Fitting a two-helix minibinder to a DUF4142 protein

The surface this binder covers is formed by neighboring helices of a DUF4142 domain-containing protein from a Marinimicrobia bacterium, and it mixes hydrophobic side chains with polar and charged ones. The binder has 65 residues and meets it mainly with its second helix. All the structures and binding effects described here come from computation, and none has been measured.

Target sequence: MKFSYLYLPLLIIWAKPLHADIDINEIKDNMYYEIVNAKKKYQSIKNNFRSPYINNINNYSLYTNYLDSLRILAENLEINRQKLFISIRDIDLLDDDIYFINELNNSSILLFNIINGFGRIYHTYLIHMISSEYSLEQYSLDMENLLRLEKKYSLFK

Starting binder: SSSSKSEIKKRIKIIISILKALSKLAKAAASSDDEDKYNRVFSPIWRISTALLKILVSLLKQLKQ

Here is the predicted structure of the unmutated complex.
Amino acid sequence: MKFSYLYLPLLIIWAKPLHADIDINEIKDNMYYEIVNAKKKYQSIKNNFRSPYINNINNYSLYTNYLDSLRILAENLEINRQKLFISIRDIDLLDDDIYFINELNNSSILLFNIINGFGRIYHTYLIHMISSEYSLEQYSLDMENLLRLEKKYSLFK
Amino acid sequence: SSSSKSEIKKRIKIIISILKALSKLAKAAASSDDEDKYNRVFSPIWRISTALLKILVSLLKQLKQ
């Protein structure tokens, strides 16, 4: 059973009214799709990064813009996570809603850390390439650690 | 024109030094077990570092002129 997508729509359809508040379902849906879209954008931007051996000035400008896009993506993801927490603070939630929101929160934090981790590693690498102080060994180690974190990521696969 | 290239090179060296210091700070924060501290420290560092990196790239382009 494709647990993530089928479970969410079925919960919305079959769920009892939560103190007659439609806003909780809209809040959950918005957060879910923000996380899914953020992961898609991260993967798309990540795929545009090239080997650290590139020392063309136009490539530095292009990769700096990609890093800025990743920063904005991470910031928006964190803003949306904070809005979720604030929006539900005073609502009596059913146990199933509490579980689902905890899953969203954990996945959002992990994805935020993955995006920031990649951005930090490659930002450091660009600085060292420009200053001719590059270490491929350190870059490879840092990226290997990030890959372990990426493998742990899960949002209703 | 060519007298200004020395000033551009000086600014490039200063910006690289600042970026390296920020990179060390971000790396130290990333090794923390406290995820909340990591998020609070890294986000403003990333914003500043990206702005400085854009300036650095602009100065490198000016140096080629």

Each mutant is made from the running best, initially the starting binder, and compared with it. Mutations always name binder residues.

What does Ser43→Asp + Val57→Ala do? Ser43 grazes the target's Glu75, while Val57 rests against its Tyr60 and Ser61.

Prediction: The mutant ranks far worse, with no reliable bound structure. An acid near the target's Glu75 could be repelled, and alanine would offer less hydrophobic surface than valine, but either explanation is conjecture.

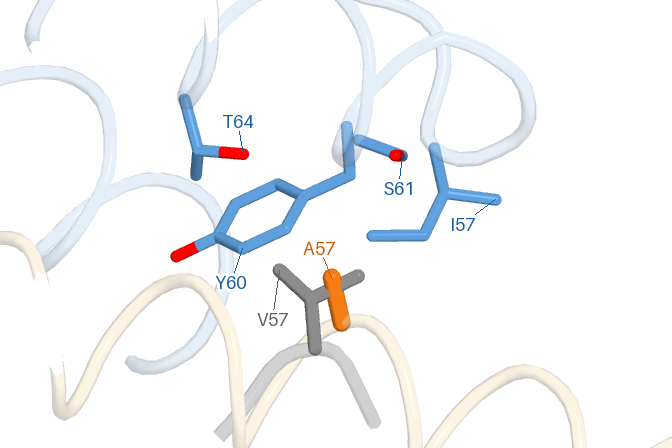
Val57→Ala near the target's Tyr60 and Ser61, with the old side chain gray, the new one orange and target residues blue. These views use one predicted model apiece and draw its polar contacts as dashes; only those that persist from model to model count as bonds in the text.

How does Asn39→Ile + Ser43→Arg + Trp46→Gln fare? Asn39 touches the target's Phe112, and Ser43 skims its Glu75. Trp46 lies between target helices, against Leu70, Arg71, Ile115, Asn116 and Gly119.

Prediction: Computed binding goes down, and the binder cannot be placed with confidence. Losing the broad tryptophan ring is a plausible cause, though the other mutations may contribute.

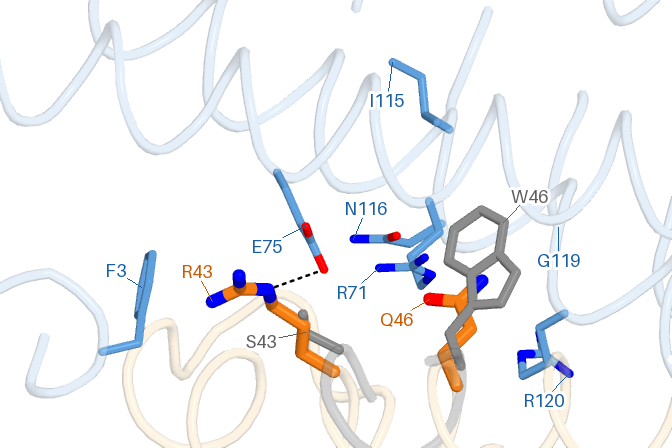
Trp46→Gln and Ser43→Arg, with the target's Arg71, Glu75 and Asn116.

What about Ile16→His + Glu35→Met? Ile16, on the first helix, leans on the target's Ser131. Glu35, on the second, only brushes its Ile109 and Asn113.

Prediction: This pair ranks worse. His16 hydrogen bonds to the target's Ser131 and the backbone of its Ile127, and Met35 meets its Ile109. These added contacts do not explain the decline.

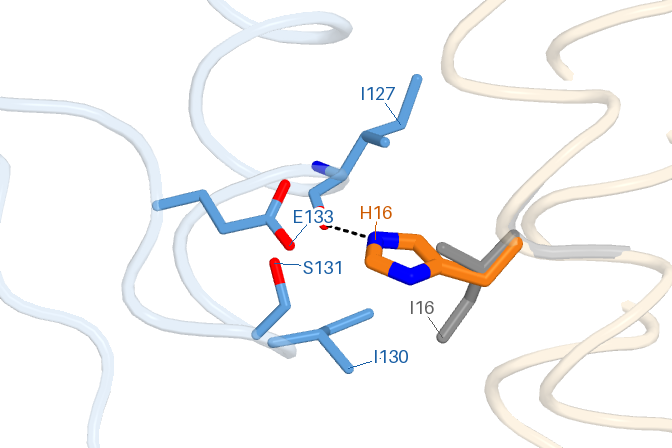
Ile16→His beside the target's Ile127 and Ser131.

What happens with Tyr38→Ala alone? The tyrosine, on the second helix, sits against the target's Asn116.

Prediction: The mutant is predicted to bind better and becomes the running best. Ala38 makes no lasting target contact, but binder Glu35 now rests on the target's Asn113, and the side chain of binder Ser49 hydrogen bonds to its His123. Some packing is lost farther along the helix. Perhaps removing the bulky ring lets the helix settle more comfortably.

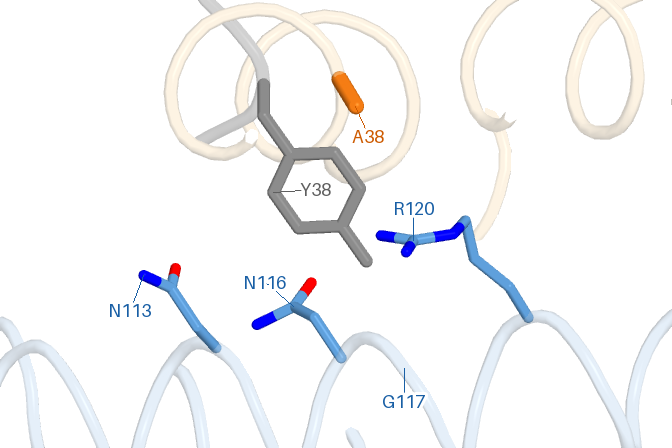
Tyr38→Ala near the target's Asn113, Asn116 and Arg120.

Where does Glu35→Asp + Thr50→Ile lead? Glu35 touches the target's Asn113, and Thr50, midway along the second helix, touches its Asp68.

Prediction: It ranks about the same, so the running best stays. Asp35 forms a salt bridge with the target's Arg120, and Ile50 spreads across its Leu67, Asp68 and Arg71. Binder Asn39 loses a hydrogen bond and Lys54 some packing, which may offset those gains.

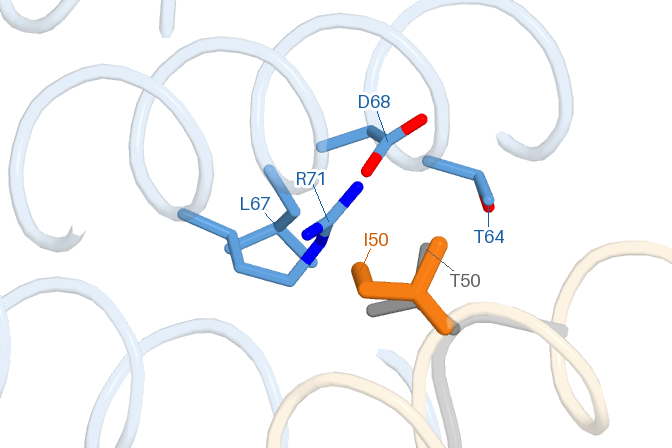
Thr50→Ile with the target's Leu67, Asp68 and Arg71.

What comes of Phe42→Tyr + Arg47→Lys + Leu56→Glu? Phe42 lies against the target's Asn116 and Arg120. Arg47 pairs with the target's Glu75 but also presses on its like-charged Arg71, and Leu56 contacts its Ile130.

Prediction: The combination is computed to be strongly unfavorable, and no dependable complex emerges. A charge beside the target's Ile130 or an extra hydroxyl on the ring at 42 could each disturb close packing.

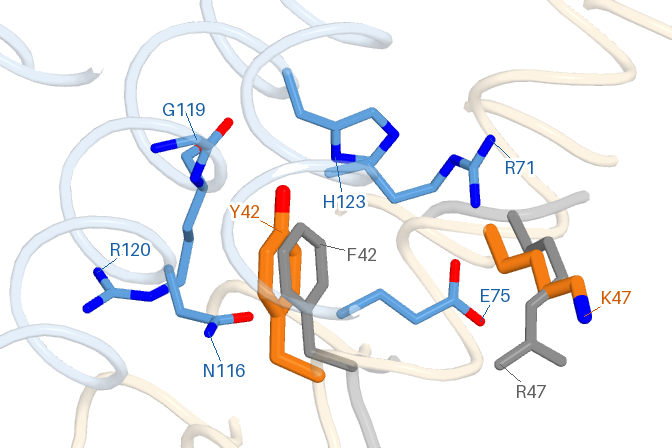
Phe42→Tyr and Arg47→Lys, with the target's Arg71, Glu75 and Arg120.

How does Ser23→Val + Lys54→Arg + Lys64→Glu compare? Ser23, on the first helix, now only skims the target's His123, Thr124 and Ile127. Lys54 forms a salt bridge with its Asp68, and binder Lys64 has no persistent partner.

Prediction: Computed binding goes up, and all three mutations are carried forward. Val23 nestles against the target's Thr124. Arg54 keeps the salt bridge while touching the target's Thr64 and hydrogen bonding to its Asn65, and Glu64 just reaches its Ile57. Valine's nonpolar bulk and arginine's wider reach may both help, but their shares cannot be separated.

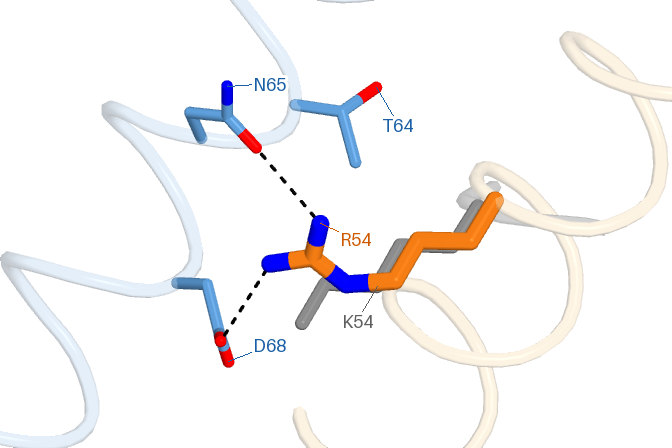
Lys54→Arg beside the target's Thr64, Asn65 and Asp68.

What is the effect of Ile48→Ser + Thr50→Val + Leu60→Met? Ile48 stays clear of the target, Thr50 meets its Asp68, and Leu60 rests on its Ile57 and Tyr60.

Prediction: Computed binding is essentially unchanged, and the mutations are not kept. Ser48 is also out of contact, while Val50 adds the target's Leu67 and Met60 its Ile130. These sites seem tolerant, although extra contact brings no clear gain here.

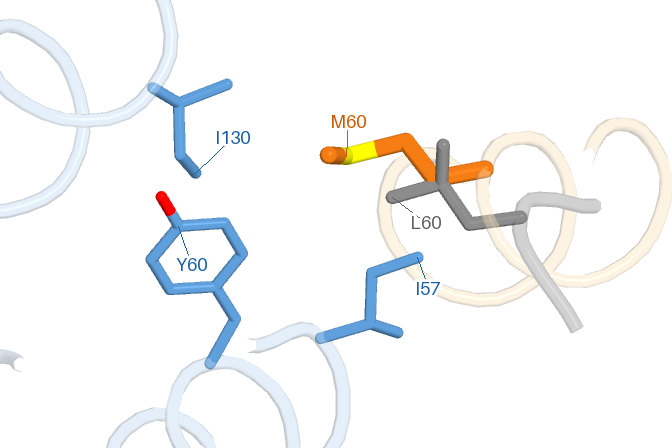
Leu60→Met among the target's Ile57, Tyr60 and Ile130.

What does Trp46→Asp do on its own? In the running best, the tryptophan touches the target's Leu67, Leu70, Arg71, Ile115, Asn116 and Gly119.

Prediction: The mutant is predicted to bind far worse. Asp46 hardly reaches the target's Arg71 and His123, and binder Asn39 and Phe42 lose contacts too. Glycine has no side chain, so the target's Gly119 probably leaves a hollow that a large ring fills and a small acid cannot. That also fits the earlier mutant containing Gln46.

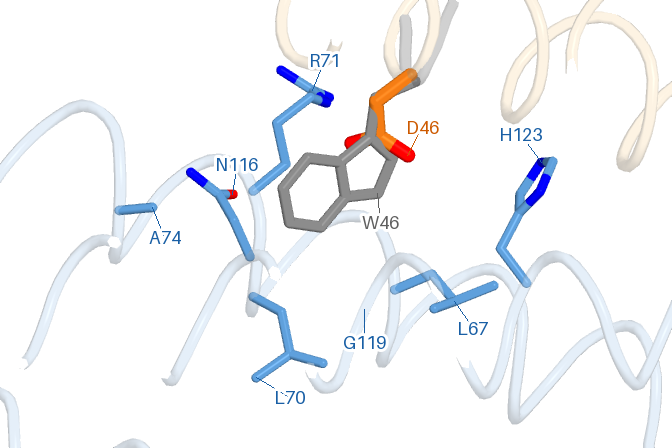
Trp46→Asp with the target's Leu67, Leu70, Arg71 and Gly119.

What follows from Ala26→Leu + Glu35→Tyr + Arg54→Ser? Ala26 grazes the target's Arg120, and Glu35 has no stable contact in this model. Arg54 engages the target's Thr64, Asn65 and Asp68.

Prediction: It ranks much worse. Leu26 and Tyr35 both press on the target's Arg120, with Tyr35 also reaching its Leu149, while Ser54 retains only a faint touch on its Thr64. Serine may be too short here, and crowding around the target's Arg120 may add to the cost.

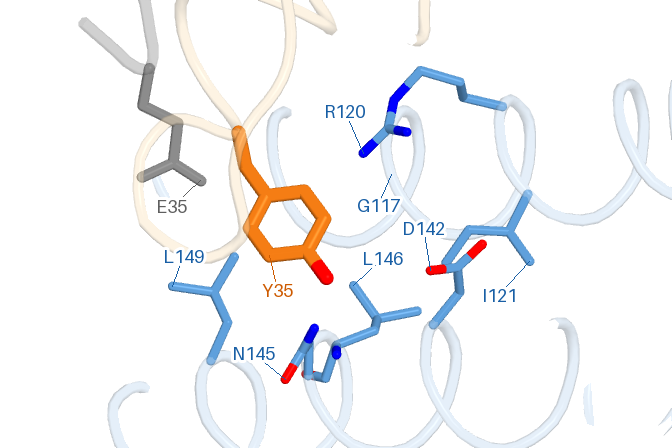
Glu35→Tyr near the target's Arg120 and Leu149, with the old binder overlaid on the new pose.

How about Glu35→Asp + Ser43→Arg? Both sit early in the second helix, and neither holds a steady target contact in the running best.

Prediction: Computed binding drops sharply, leaving no trustworthy bound structure. Asp35 is tolerated in an earlier mutant, so suspicion falls on Arg43, which might crowd the interface or repel nearby target arginines. Neither mutation is tested alone, however.

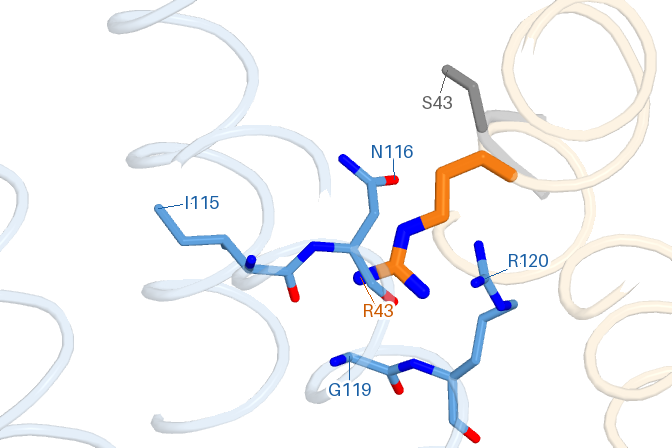
Ser43→Arg near the target's Asn116 and Arg120, with the mutant overlaid on the earlier design's pose.

What does Arg47→Lys + Thr50→Val bring? Arg47 lies against the target's Arg71 and forms a salt bridge with its Glu75. Thr50 touches its Asp68.

Prediction: The pair is computed to be favorable and becomes the running best. Lys47 stays beside the target's Arg71 but gives up the salt bridge. Val50 adds contact with the target's Leu67, and binder Val23 with its His123. A methyl in place of threonine's hydroxyl should suit a leucine neighbor, yet Val50 gives no net gain in an earlier combination, so it cannot take sole credit.

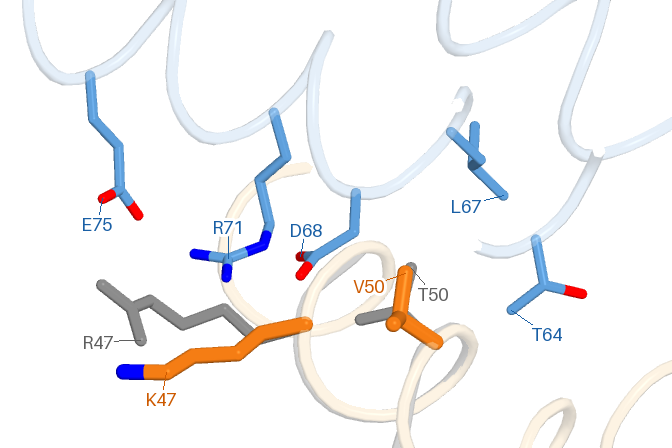
Thr50→Val and Arg47→Lys, with the target's Leu67, Asp68, Arg71 and Glu75.

What happens with Glu35→Asp + Phe42→Asn + Ser49→Tyr? Glu35 now touches the target's Asn113 and pairs with its Arg120. Phe42 covers its Gly119, Arg120 and His123, and Ser49 hydrogen bonds to that histidine.

Prediction: This mutant ranks far worse. Asp35 hydrogen bonds to the target's Asn113 but loses the salt bridge, Asn42 touches only its Arg120, and Tyr49 leans on its His123 without the hydrogen bond. Shrinking the ring at 42 while adding bulk at 49 probably spoils the fit along this target helix.

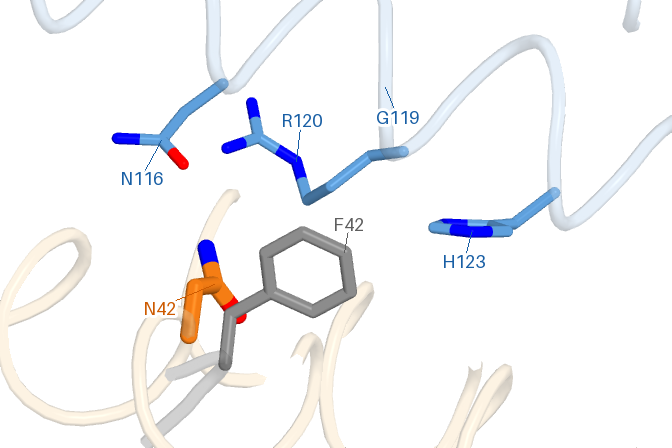
Phe42→Asn beside the target's Gly119, Arg120 and His123.

How does Phe42→Tyr + Leu53→Asn + Arg54→Asn turn out? Phe42 lies on the target's Gly119, Arg120 and His123. Leu53 spans its Thr64 and Leu126, and Arg54 bonds to its Asn65 and Asp68.

Prediction: Binding is computed to be much weaker. Tyr42 hydrogen bonds to the target's His123 and Gly119 backbone, and Asn53 to its Thr64, but Asn54 scarcely reaches the target. Polar groups shed water to make such bonds, so these may not repay the lost packing and the lost interactions at 54.

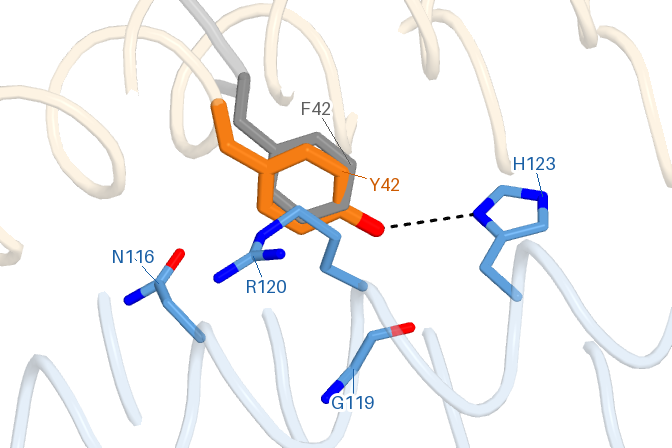
Phe42→Tyr with the target's Gly119, Arg120 and His123.

What about Lys47→Arg + Arg54→Lys, which restores two starting residues? Lys47 sits against the target's Arg71, while Arg54 engages its Asn65 and Asp68.

Prediction: The ranking hardly moves, and the running best stands. Arg47 regains the salt bridge with the target's Glu75, and Lys54 keeps the one with its Asp68 but loses the bond to its Asn65. The effects may cancel, or either basic residue may serve at both sites.

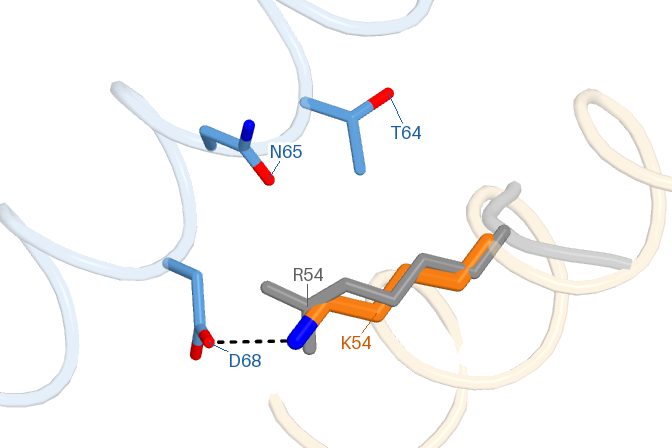
Arg54→Lys near the target's Asn65 and Asp68.

What does Leu53→Gln do by itself? The leucine sits between target helices, touching Thr64 and Leu126.

Prediction: The mutant is predicted to bind worse. Gln53 leaves both partners to hydrogen bond with the target's Tyr60, and binder Leu60 loses contact with that ring. The site appears to prefer hydrophobic filling over a hydrogen bond, consistent with the mutant containing Asn53.

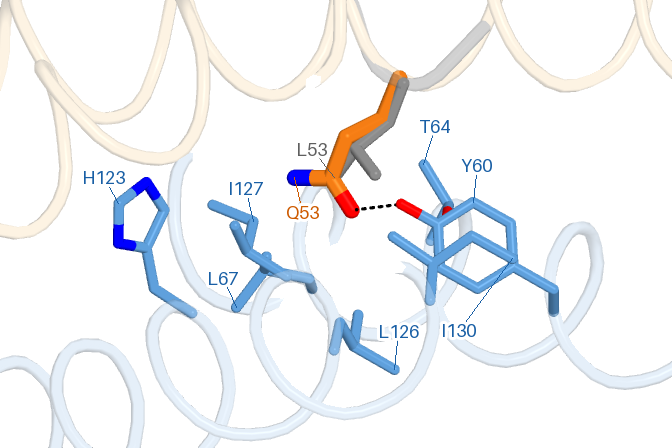
Leu53→Gln among the target's Tyr60, Thr64 and Leu126.

Where does Arg54→Tyr + Val57→Ile land? Arg54 bonds to the target's Asn65 and Asp68, and Val57 rests on its Tyr60 and Ser61.

Prediction: It ranks level with the running best and is not kept. Tyr54 loses the salt bridge but touches the target's Thr64 and hydrogen bonds to its Asn65, while Ile57 keeps valine's partners. Reach may matter more than charge at 54, since lysine, arginine and tyrosine all occur in competitive designs, unlike serine and asparagine.

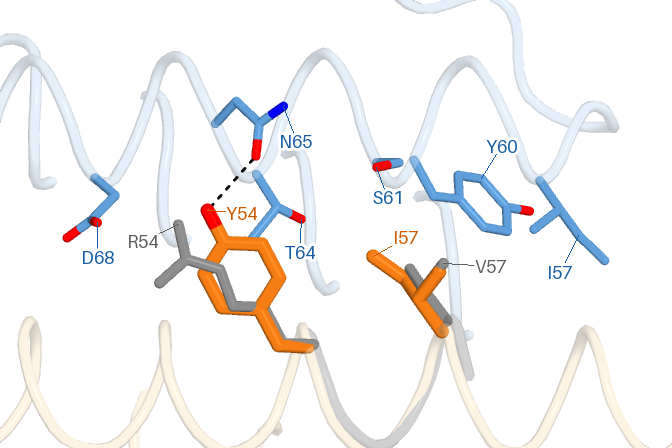
Val57→Ile and Arg54→Tyr, with the target's Tyr60, Ser61, Thr64 and Asn65.

The best design overall carries Ser23→Val + Tyr38→Ala + Arg47→Lys + Thr50→Val + Lys54→Arg + Lys64→Glu. It ranks far better than the starting binder, and its interface is modelled with confidence.

Final binder: SSSSKSEIKKRIKIIISILKALVKLAKAAASSDDEDKANRVFSPIWKISVALLRILVSLLKQLEQ

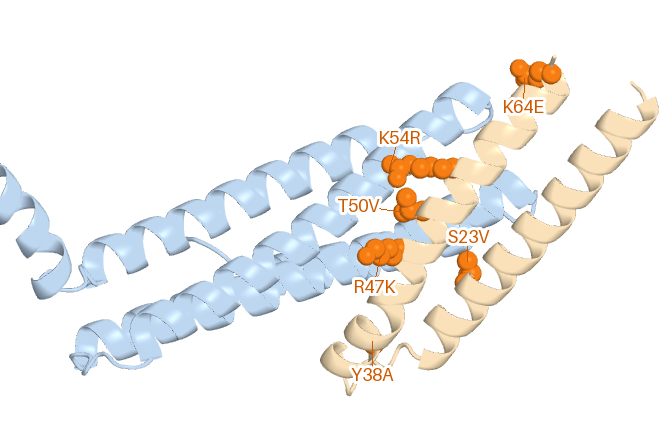
The final complex, with the target pale blue, the binder pale orange and side chains that differ from the start as orange spheres.

For this target, the predictions favor a hydrophobic stripe along the binder's second helix. The clearest cases, each tested by a single mutation, are the large ring of Trp46 between the target's Leu67, Leu70 and Gly119, nonpolar Leu53 against its Leu126, and alanine rather than tyrosine at binder position 38.

Evidence from combined mutations is less direct. It favors Phe42 over the target's Gly119 and Arg120, a small Ser49 bonding to its His123, and a long side chain at 54 that reaches its Asn65 or Asp68. Binder positions 23 and 50 accommodate valine, 57 takes valine or isoleucine, and 47 takes lysine or arginine.

The predictions argue against making binder positions 46 or 53 polar and, more tentatively, against shortening 54, replacing Phe42, or putting a charge at 43 or 56. On this surface, a new hydrogen bond is not expected to make up for lost hydrophobic packing.